Side-chain changes in a minibinder against ribose-5-phosphate isomerase A

The target was ribose-5-phosphate isomerase A from Candidatus Altarchaeales, possibly just one domain of it.

Target sequence: MDENKLNELRKISGYEAAKFVENNFVVGLGTGRNARCFIDALAERINTENLNITSVPTSKGSEKYASEKGIKIKDMNEILNAETDKNKTYIDIDVDGADQVAEDFSLIKGYGGALTREKVIAKTAKKFICVVDETKISETKKLDVLIPVEVIPFAVNYVRHELKKRYNVNCMVMNKKDKDEIFTTDNGNFIILADFGEISNPKKLEDELNLISGVIENGIFAKRKPDIIIVGRENGVEILKFKNKKDYKKSTK

Starting binder sequence: MRRYEVTLFGNPEPESVERFIRKLVKLLLEDSDDEDEEYDVSAEVTPGPNGDLNLRLDFVPVSER

Predicted starting complex, target first:
């Protein structure tokens, strides 16, 4: 699919997501091409509607992009200083992309290197909206792409060996874009890309990977799933709403 | 030209190596800054110590072959 066509689909999903933002919201800003389309739409709404929005970016890249668009930026810890009760939601809405979307609403994220901050923001958000073009929908309905795992540099080879020992998987340390140099996250860490094949129990694997010493976080979003997935398709936008036994009667609005 | 080298630990099965290469190549091509550039991609797997395999991926722009 032509990159210009893909960008049209990203705009469709991003602009639809921007309609969920209300005045005085604290908004999580995702990382990547889909998230940037949302940031563009949010900037337009702020400017045309004179919205008072505080935003929390998932990366330095998203911070820079949103700041250049005139969106007010706050560090996560500045917001958390004003909110000391752990039962309160700090972020009204988080809007972010994904590298893959499964039928059960689980995601793979982290090819842009921001997975740790993305997961922290998604977990604090009252509502988590995933924005994707149709190419991100899993053809097998399962998560089956490479899994990013953020690790401290000290432990990178230890974690690679543990992944082989525990799961018998192949992996590689992620390089900088178009370079034969190791990528470093905004947190000063490395990313291992690991091939688990098709993931039968993503929530279990998400937990298990985080138990390996030296792992900071991983790209499986199965414990905190999006509440809404917005898919840009050639024939328009598709809105998918997550339902489970606890929430199905209350999520129909 | 870009070259990536990685060690595949243990004696991984041929099918798992092929799957890993396919996924890695797909990811690296989608991550390229020059999205208009076409590449000839070759993968070379050679024996390493203790049953490990050495994988080398070469991305050669079609314009340079």
């Amino acid at each position: 699919m032509d990159e210009n066509k893909l960008n049209e689909l990203r705009k469709i999903s991003g602009y639809e997501a921007a309609k969920f933002v209300e005045n005085n919201f604290v908004v999580g800003l995702g990382t990547g091409r889909n998230a940037r389309c949302f940031i563009d739409a949010l900037a337009e709404r702020i400017n045309t509607e004179n919205l008072n929005i505080t935003s929390v970016p998932t990366s330095k890249g998203s911070e820079k992009y949103a700041s250049e668009k005139g969106i007010k930026i706050k560090d996560m810890n500045e917001i958390l200083n004003a909110e000391t009760d752990k039962n309160k939601t700090y972020i009204d809405i988080d809007v972010d992309g994904a590298d893959q979307v499964a039928e059960d609403f689980s995601l793979i994220k982290g090819y842009g290197g921001a997975l740790t901050r993305e997961k922290v923001i998604a977990k604090t958000a009252k509502k988590f909206i995933c924005v994707v073009d149709e190419t991100k929908i899993s053809e097998t309905k399962k998560l089956d792409v490479l899994i990013p795992v953020e690790v401290i540099p000290f432990a990178v080879n230890y974690v690679r060996h543990e992944l082989k020992k525990r799961y018998n998987v192949n992996c590689m340390v992620m390089n900088k874009k178009d370079k034969d140099e190791i990528f470093t996250t905004d947190n000063g860490n490395f990313i291992i890309l690991a091939d688990f094949g098709e993931i039968s129990n993503p929530k279990k694997l998400e937990d298990e990977l985080n138990l390996i010493s030296g792992v900071i976080e991983n790209g499986i979003f199965a414990k905190r799933k999006p509440d809404i997935i917005i898919v840009g398709r050639e024939n328009g936008v598709e809105i998918l709403k997550f339902k489970n036994k606890k929430d199905y009667k209350k999520s129909t609005k | 030209m870009r070259r990536y080298e990685v060690t595949l630990f243990g004696n991984p099965e041929p099918e798992s190596v092929e799957r890993f290469i396919r996924k890695l190549v797909k990811l690296l091509l989608e991550d390229s800054d020059d999205e208009d550039e076409e590449y000839d991609v070759s993968a070379e797997v050679t024996p390493g110590p203790n049953g490990d395999l050495n994988l080398r991926l070469d991305f050669v722009p079609v314009s340079e072959r």

Every statement about binding here came from a computed assessment of a predicted structure, and nothing was measured.

The first variant changed the starting binder by R3M, V17T and E35I, and was predicted to diminish binding. In a binder loop, E35 had formed a salt bridge with target R33, whereas isoleucine only rested against target E3. Positions 3 and 17 hardly met the target before or after. The missing bridge may have mattered, but binder Y4 also lost contact with target M172 and N175. The starting design remained the template for further changes.

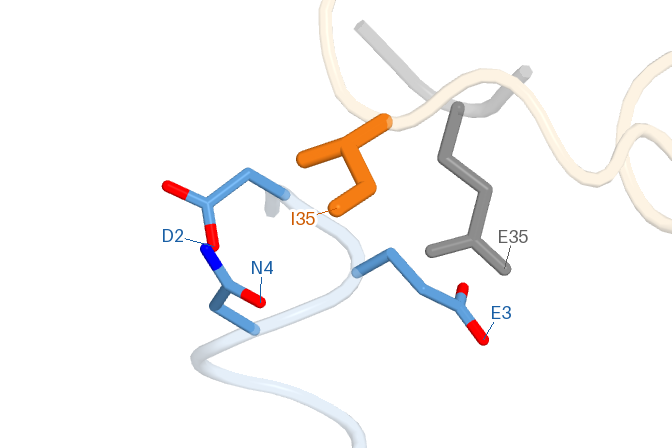
E35I near target D2, E3 and N4, with the old binder overlaid on the new pose, the old side chain gray, the new one orange and target residues blue. Throughout, dashed lines are the polar contacts of just the one model drawn; only those that persist from model to model count as bonds in the text.

L8F, R19Q and D31N together gave a predicted loss and were dropped. On the binder's first helix, glutamine at 19 gave up the salt bridge to target D195, while N31 exchanged packing against target K177 for a backbone hydrogen bond. F8 met target N170 as leucine had. Binder Y4 again came away from target M172 and N175, so no single cause stood out.

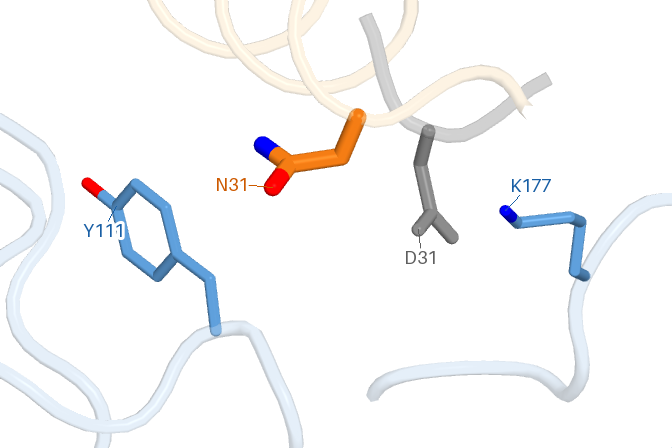
D31N beside target Y111 and K177.

The combination of F9L, L27V and S32R was predicted to boost binding and became the template. Leucine at loop position 9 preserved the contacts with target R160, H161 and K164. The smaller V27 stayed against target Y111 and met L146 in place of L193. Binder S32 had only grazed the target, whereas R32 made a backbone hydrogen bond to target R33. That bond or the altered nonpolar fit could have helped, but no change was tested alone.

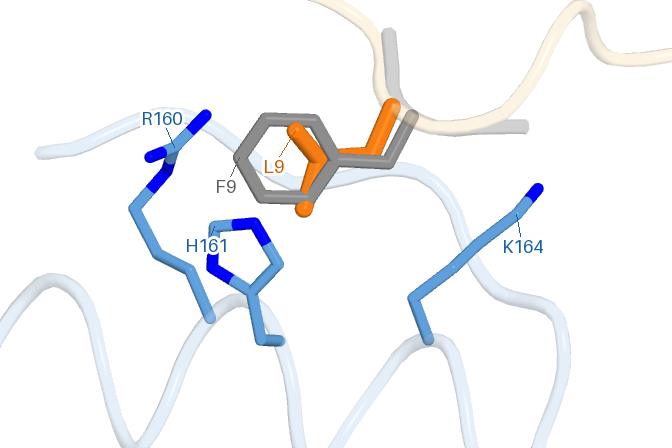
F9L with target R160, H161 and K164.

With F20M, D34V and E35R, the design ranked far worse and was discarded. Binder F20 had reached from the helix to target L146, N170, C171, M172 and D195, while D34 had no stable partner and E35 lay against target E3. The variant could not be placed reliably on the target, leaving no new contacts to interpret. One possibility was that flexible methionine could not replace a broad, rigid ring.

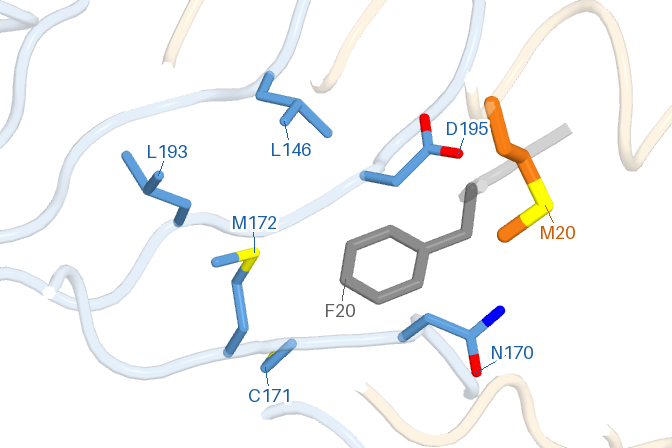
F20M with target L146, N170, C171, M172, L193 and D195.

V6W, L24Y and E30Y were predicted to be harmful as a set and were not kept. W6, on the first strand, added a hydrogen bond to target N175. Y24 traded target M172 for L193 and bonded to the backbone of V173 and N175, while the formerly peripheral position 30 reached target D99, Y111, K136 and K177. However, binder Y4 lost target M172, and R19 lost its bridge to target D195. The bulky rings may have made their new contacts at the expense of the existing fit.

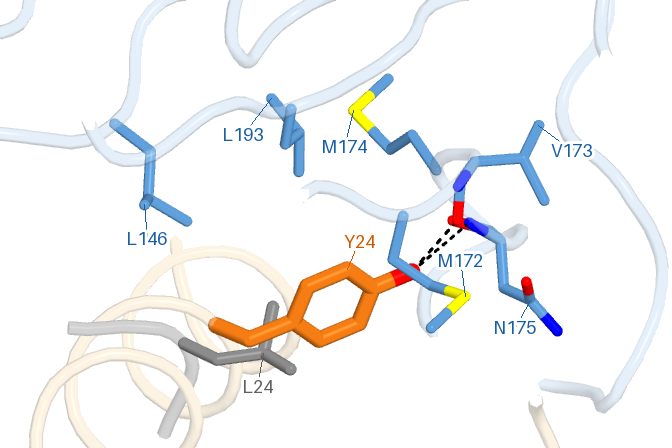
L24Y among target L146, M172, V173, M174, N175 and L193.

The variant with T7E, R19N and E30M ranked about level with the template, which stayed in place. E7 replaced a backbone hydrogen bond to target R160 with a salt bridge, N19 lost the bridge to target D195, and M30 settled against target Y111. Either the gains and losses offset each other or these contacts counted for little.

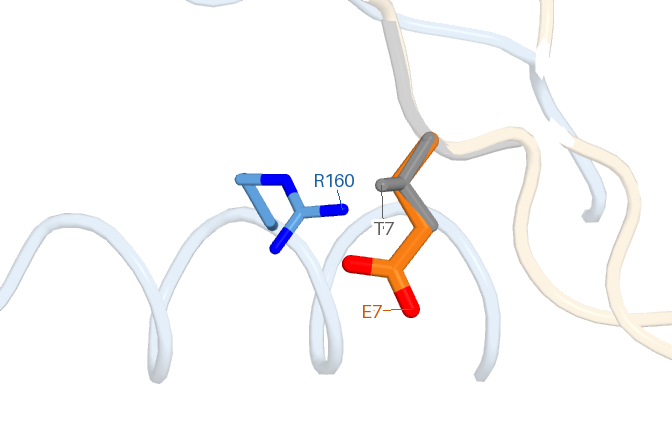
T7E next to target R160.

Pairing R2I with D31R produced a predicted gain, and both changes entered the template. Near the end of the helix, D31 had only brushed target K177. R31 hydrogen-bonded to the backbone of target Y111 and N175 and lay against M174. Arginine's length and its ability to donate hydrogen bonds to backbone carbonyls made it the likelier contributor, though it was not isolated. I2 kept contact with target D178 but gave up the salt bridge.

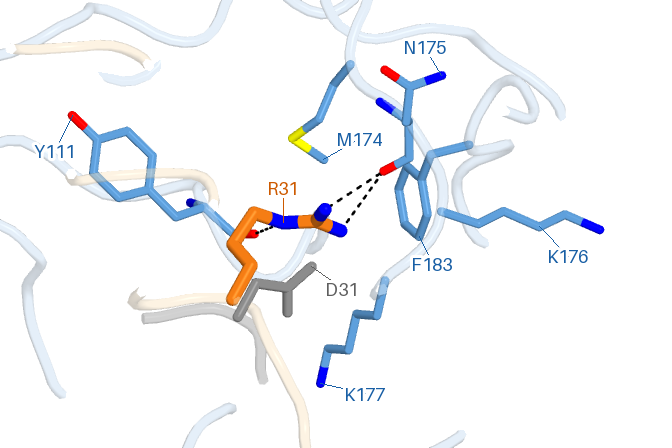
D31R with target Y111, M174, N175, K176, K177 and F183.

L9S, V17I and L24M were predicted to diminish binding sharply and were left behind. Serine hydrogen-bonded to target K164 but lost leucine's packing across R160, H161 and K164. The binder shifted, and its T7 and S16 lost backbone hydrogen bonds to target R160 and N170, respectively. M24 retained leucine's partners and I17 had none, which pointed tentatively to the missing nonpolar bulk at position 9.

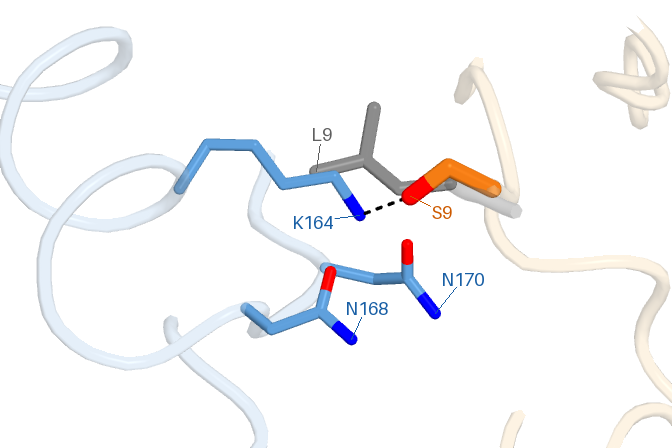
L9S near target K164, N168 and N170, with the old binder overlaid on the new pose.

Next came L9R, R32W and E35N, which ranked worse and left the template unchanged. R9 kept the backbone hydrogen bond to target K164, but lost the packing and brought a positive charge close to target R160. This basic patch seemed to suit a nonpolar partner, which can lie along the hydrocarbon stems of arginine and lysine. W32 and N35 also gave up salt bridges, to target D178 and R33 respectively, so the cost may have been shared.

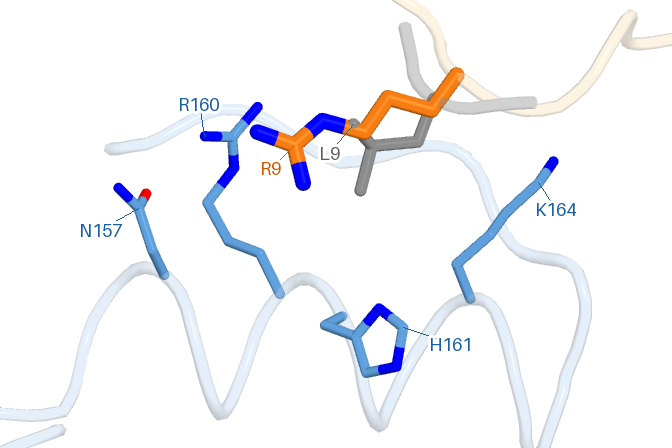
L9R among target N157, R160, H161 and K164.

The charge reversals R19E and D33R were predicted to be harmless but offered no advantage, and were not adopted. Binder position 19 lost its salt bridge to target D195. Binder position 33 lost its bridge to target K177, but also its repulsion with target D178, and binder Y4 and R32 picked up bonds to the K177 backbone. As with R19N, the bridge from position 19 looked dispensable.

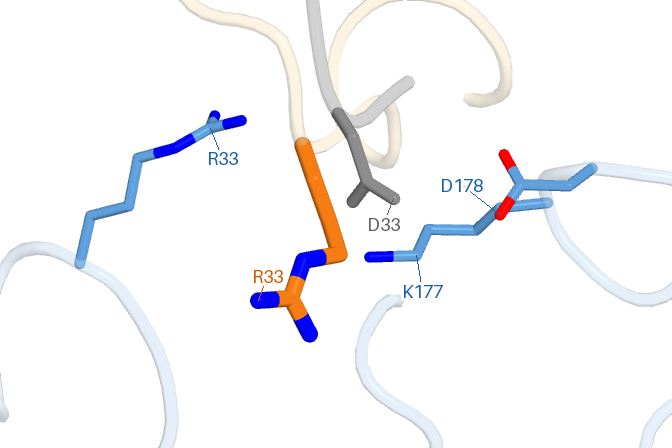
Binder change D33R beside the target's R33, K177 and D178.

A variant carrying D33I, D36R and D40T ranked better and became the template. In the loop after the helix, D33 had been attracted to target K177 but sat close to the like-charged D178. Isoleucine lay against both and kept the backbone hydrogen bond to D178. R36 turned a glancing contact with target E3 into packing and a salt bridge, and binder E35 gained a bridge to target R10. Position 40 had no lasting contact either way, so better charge matching in the loop was a plausible explanation.

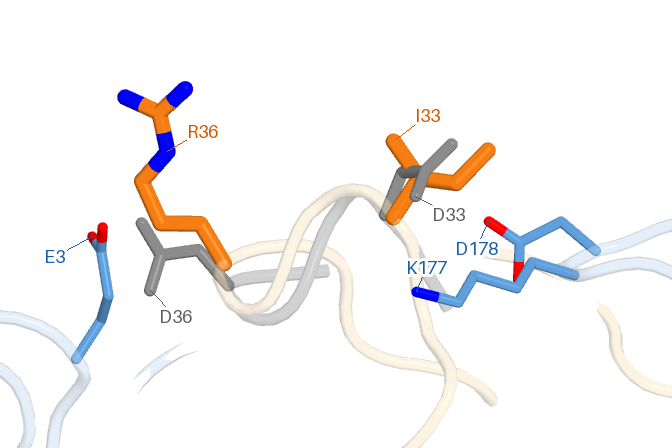
D33I and D36R with target E3, K177 and D178.

I2T, F20I and V27I brought a large predicted loss and were set aside. I20 still reached target N170, M172 and D195, but no longer L146 or C171. T2 lost contact with target D178 and K179, while I27 kept valine's partners. Binder Y4, L9 and S16 lost contacts too. Taken with the F20M variant, this suggested that the aromatic ring helped seat the binder, although both variants included other changes.

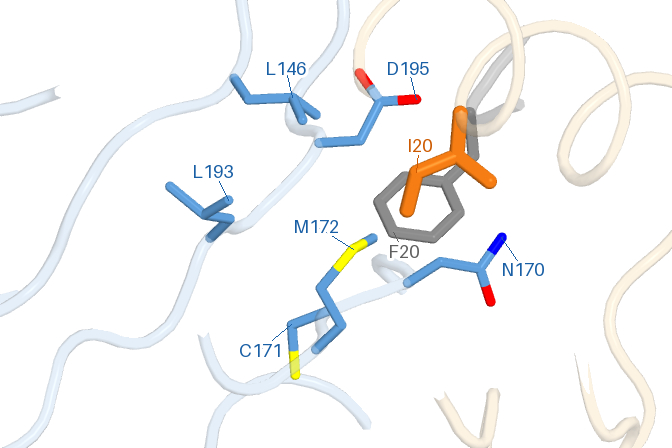
F20I among target L146, N170, C171, M172, L193 and D195.

Y4I, E30K and E35K left predicted binding about the same, so the template stood. I4 kept target M172 and met D180 instead of N175, and K30 lost a backbone hydrogen bond to target R33. K35 still lay against target E3 and R33, but without glutamate's bridges to R10 and R33. Because that patch carried both charges, reversing position 35 may simply have traded one repulsion for another.

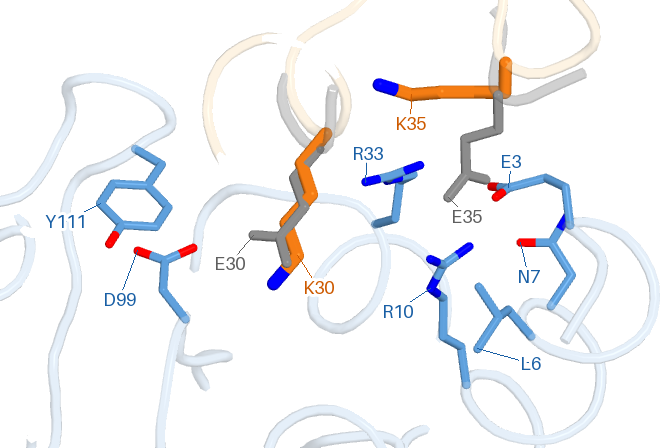
E35K and E30K with target E3, L6, N7, R10, R33, D99 and Y111.

Combining P12Y, R19K and E35R was predicted to be harmful, and none was carried forward. Loop residue P12 had rested on target N170, which tyrosine only skimmed, and K19 did not maintain the bridge to target D195. R35 gained a bridge to target E3 but faced the positive R10 and R33. Since lysine at 35 had been tolerated, charge alone was a weak explanation, and binder F20 losing target M172 may also have contributed.

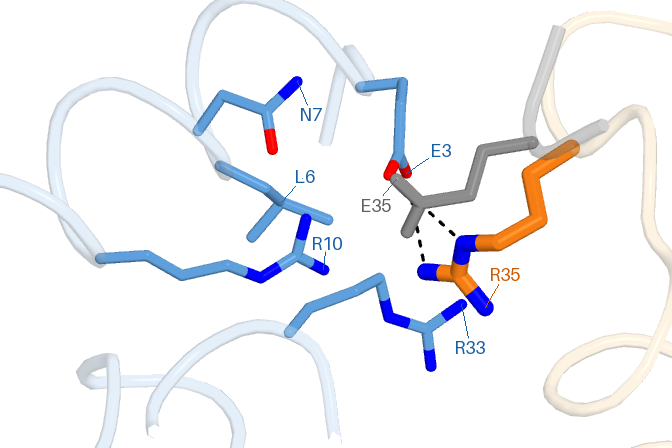
E35R beside target E3, L6, N7, R10 and R33.

The set L8V, L24F and R31M ranked far worse than the template, which was retained. Methionine at 31 still touched target M174 and K177, but its side chain could not donate arginine's hydrogen bonds to the Y111 and N175 backbone. The larger F24 exchanged target L146 for L193, and V8 made firmer contact with target N170. The lost bonds and a disturbed fit at 24 were both reasonable suspects.

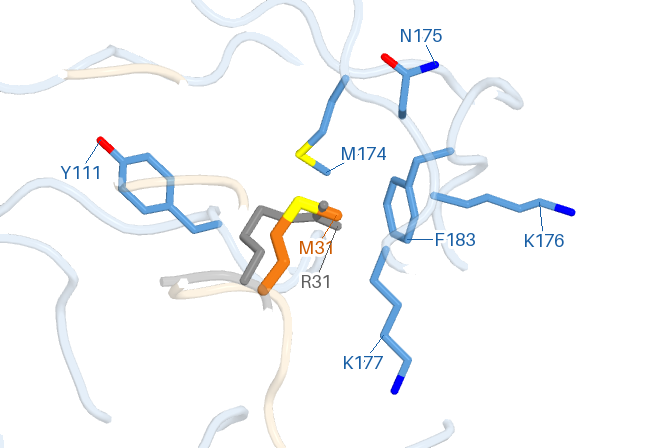
R31M with target Y111, M174, N175, K176, K177 and F183.

K23F, L24F and R31Q were predicted to diminish binding greatly and were also discarded. On the helix, K23 had bonded to the backbone of target D144 and formed a salt bridge with D195. Phenylalanine could do neither and lay against target Y111, L146 and L193. F24 kept only target M172, and the shorter Q31 made just a backbone hydrogen bond to target K177. The binder shifted, perhaps because the polar contacts from 23 and 31 had helped locate its helix.

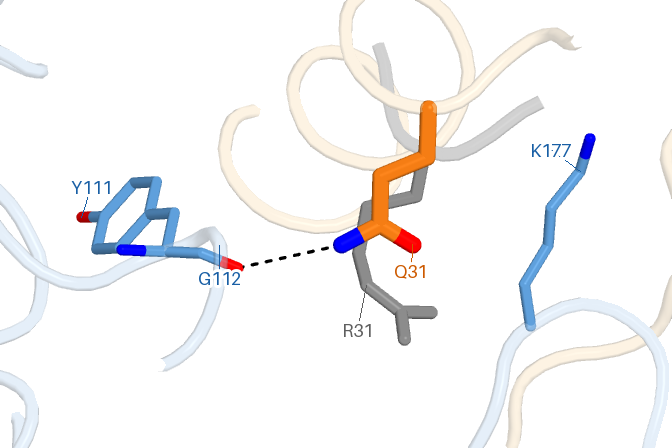
R31Q near target Y111, G112 and K177, with the old binder overlaid on the new pose.

E5H with V60I gave neither a clear predicted gain nor a loss, and the template was kept. On the first strand, H5 formed a hydrogen bond to target D180, which glutamate had scarcely reached, while position 60 still had no stable target contact. Binder Y4 moved from target M172 to K179 and I2 lost K179, possibly offsetting the new bond.

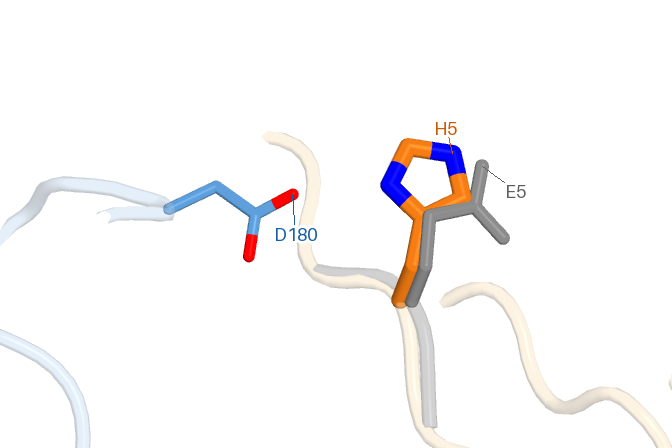
E5H next to target D180.

The best design overall carried R2I, F9L, L27V, D31R, S32R, D33I, D36R and D40T. It ranked far better than the starting binder, and its interface was predicted with confidence.

Final binder sequence: MIRYEVTLLGNPEPESVERFIRKLVKVLLERRIDEREEYTVSAEVTPGPNGDLNLRLDFVPVSER

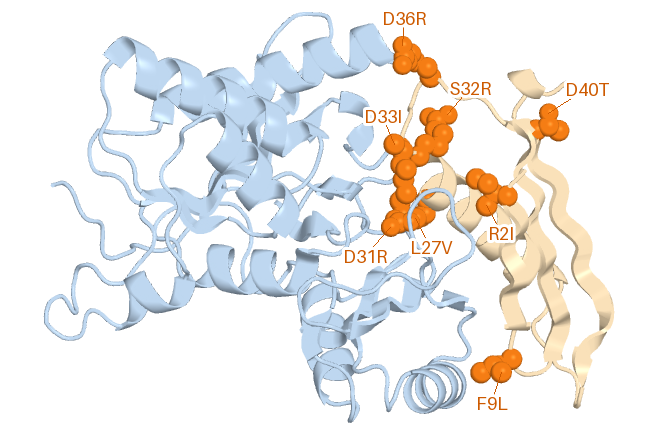
The whole final complex, with the target pale blue, the binder pale orange and side chains that differ from the start as orange spheres.

Because changes always came in groups, the preferences at single positions remained inferences. The predictions favored a nonpolar helix face, with phenylalanine at binder position 20 and leucine at 24 over target L146 and M172, and valine at 27 against target Y111 and L146. They also favored long hydrogen-bond donors on that helix: lysine at 23 for target D144 and D195, and arginine at 31 for the backbone of target Y111 and N175.

Outside the helix, the predictions favored a nonpolar side chain such as leucine at binder position 9, against target R160, H161 and K164, while Y4 and V6 on the first strand covered target M172. In the loop after the helix, they favored isoleucine at 33 beside target K177 and D178, together with arginine at 36 facing target E3. Binder positions 5, 7, 19 and 30 looked more permissive, and 35 accepted lysine as well as glutamate.

The changes to avoid, according to these predictions, were serine or arginine at binder position 9, loss of the ring at 20, aromatic residues at 24, and removal of the hydrogen-bond donors at 23 and 31. Variants that did these things ranked worse even when they gained contacts elsewhere.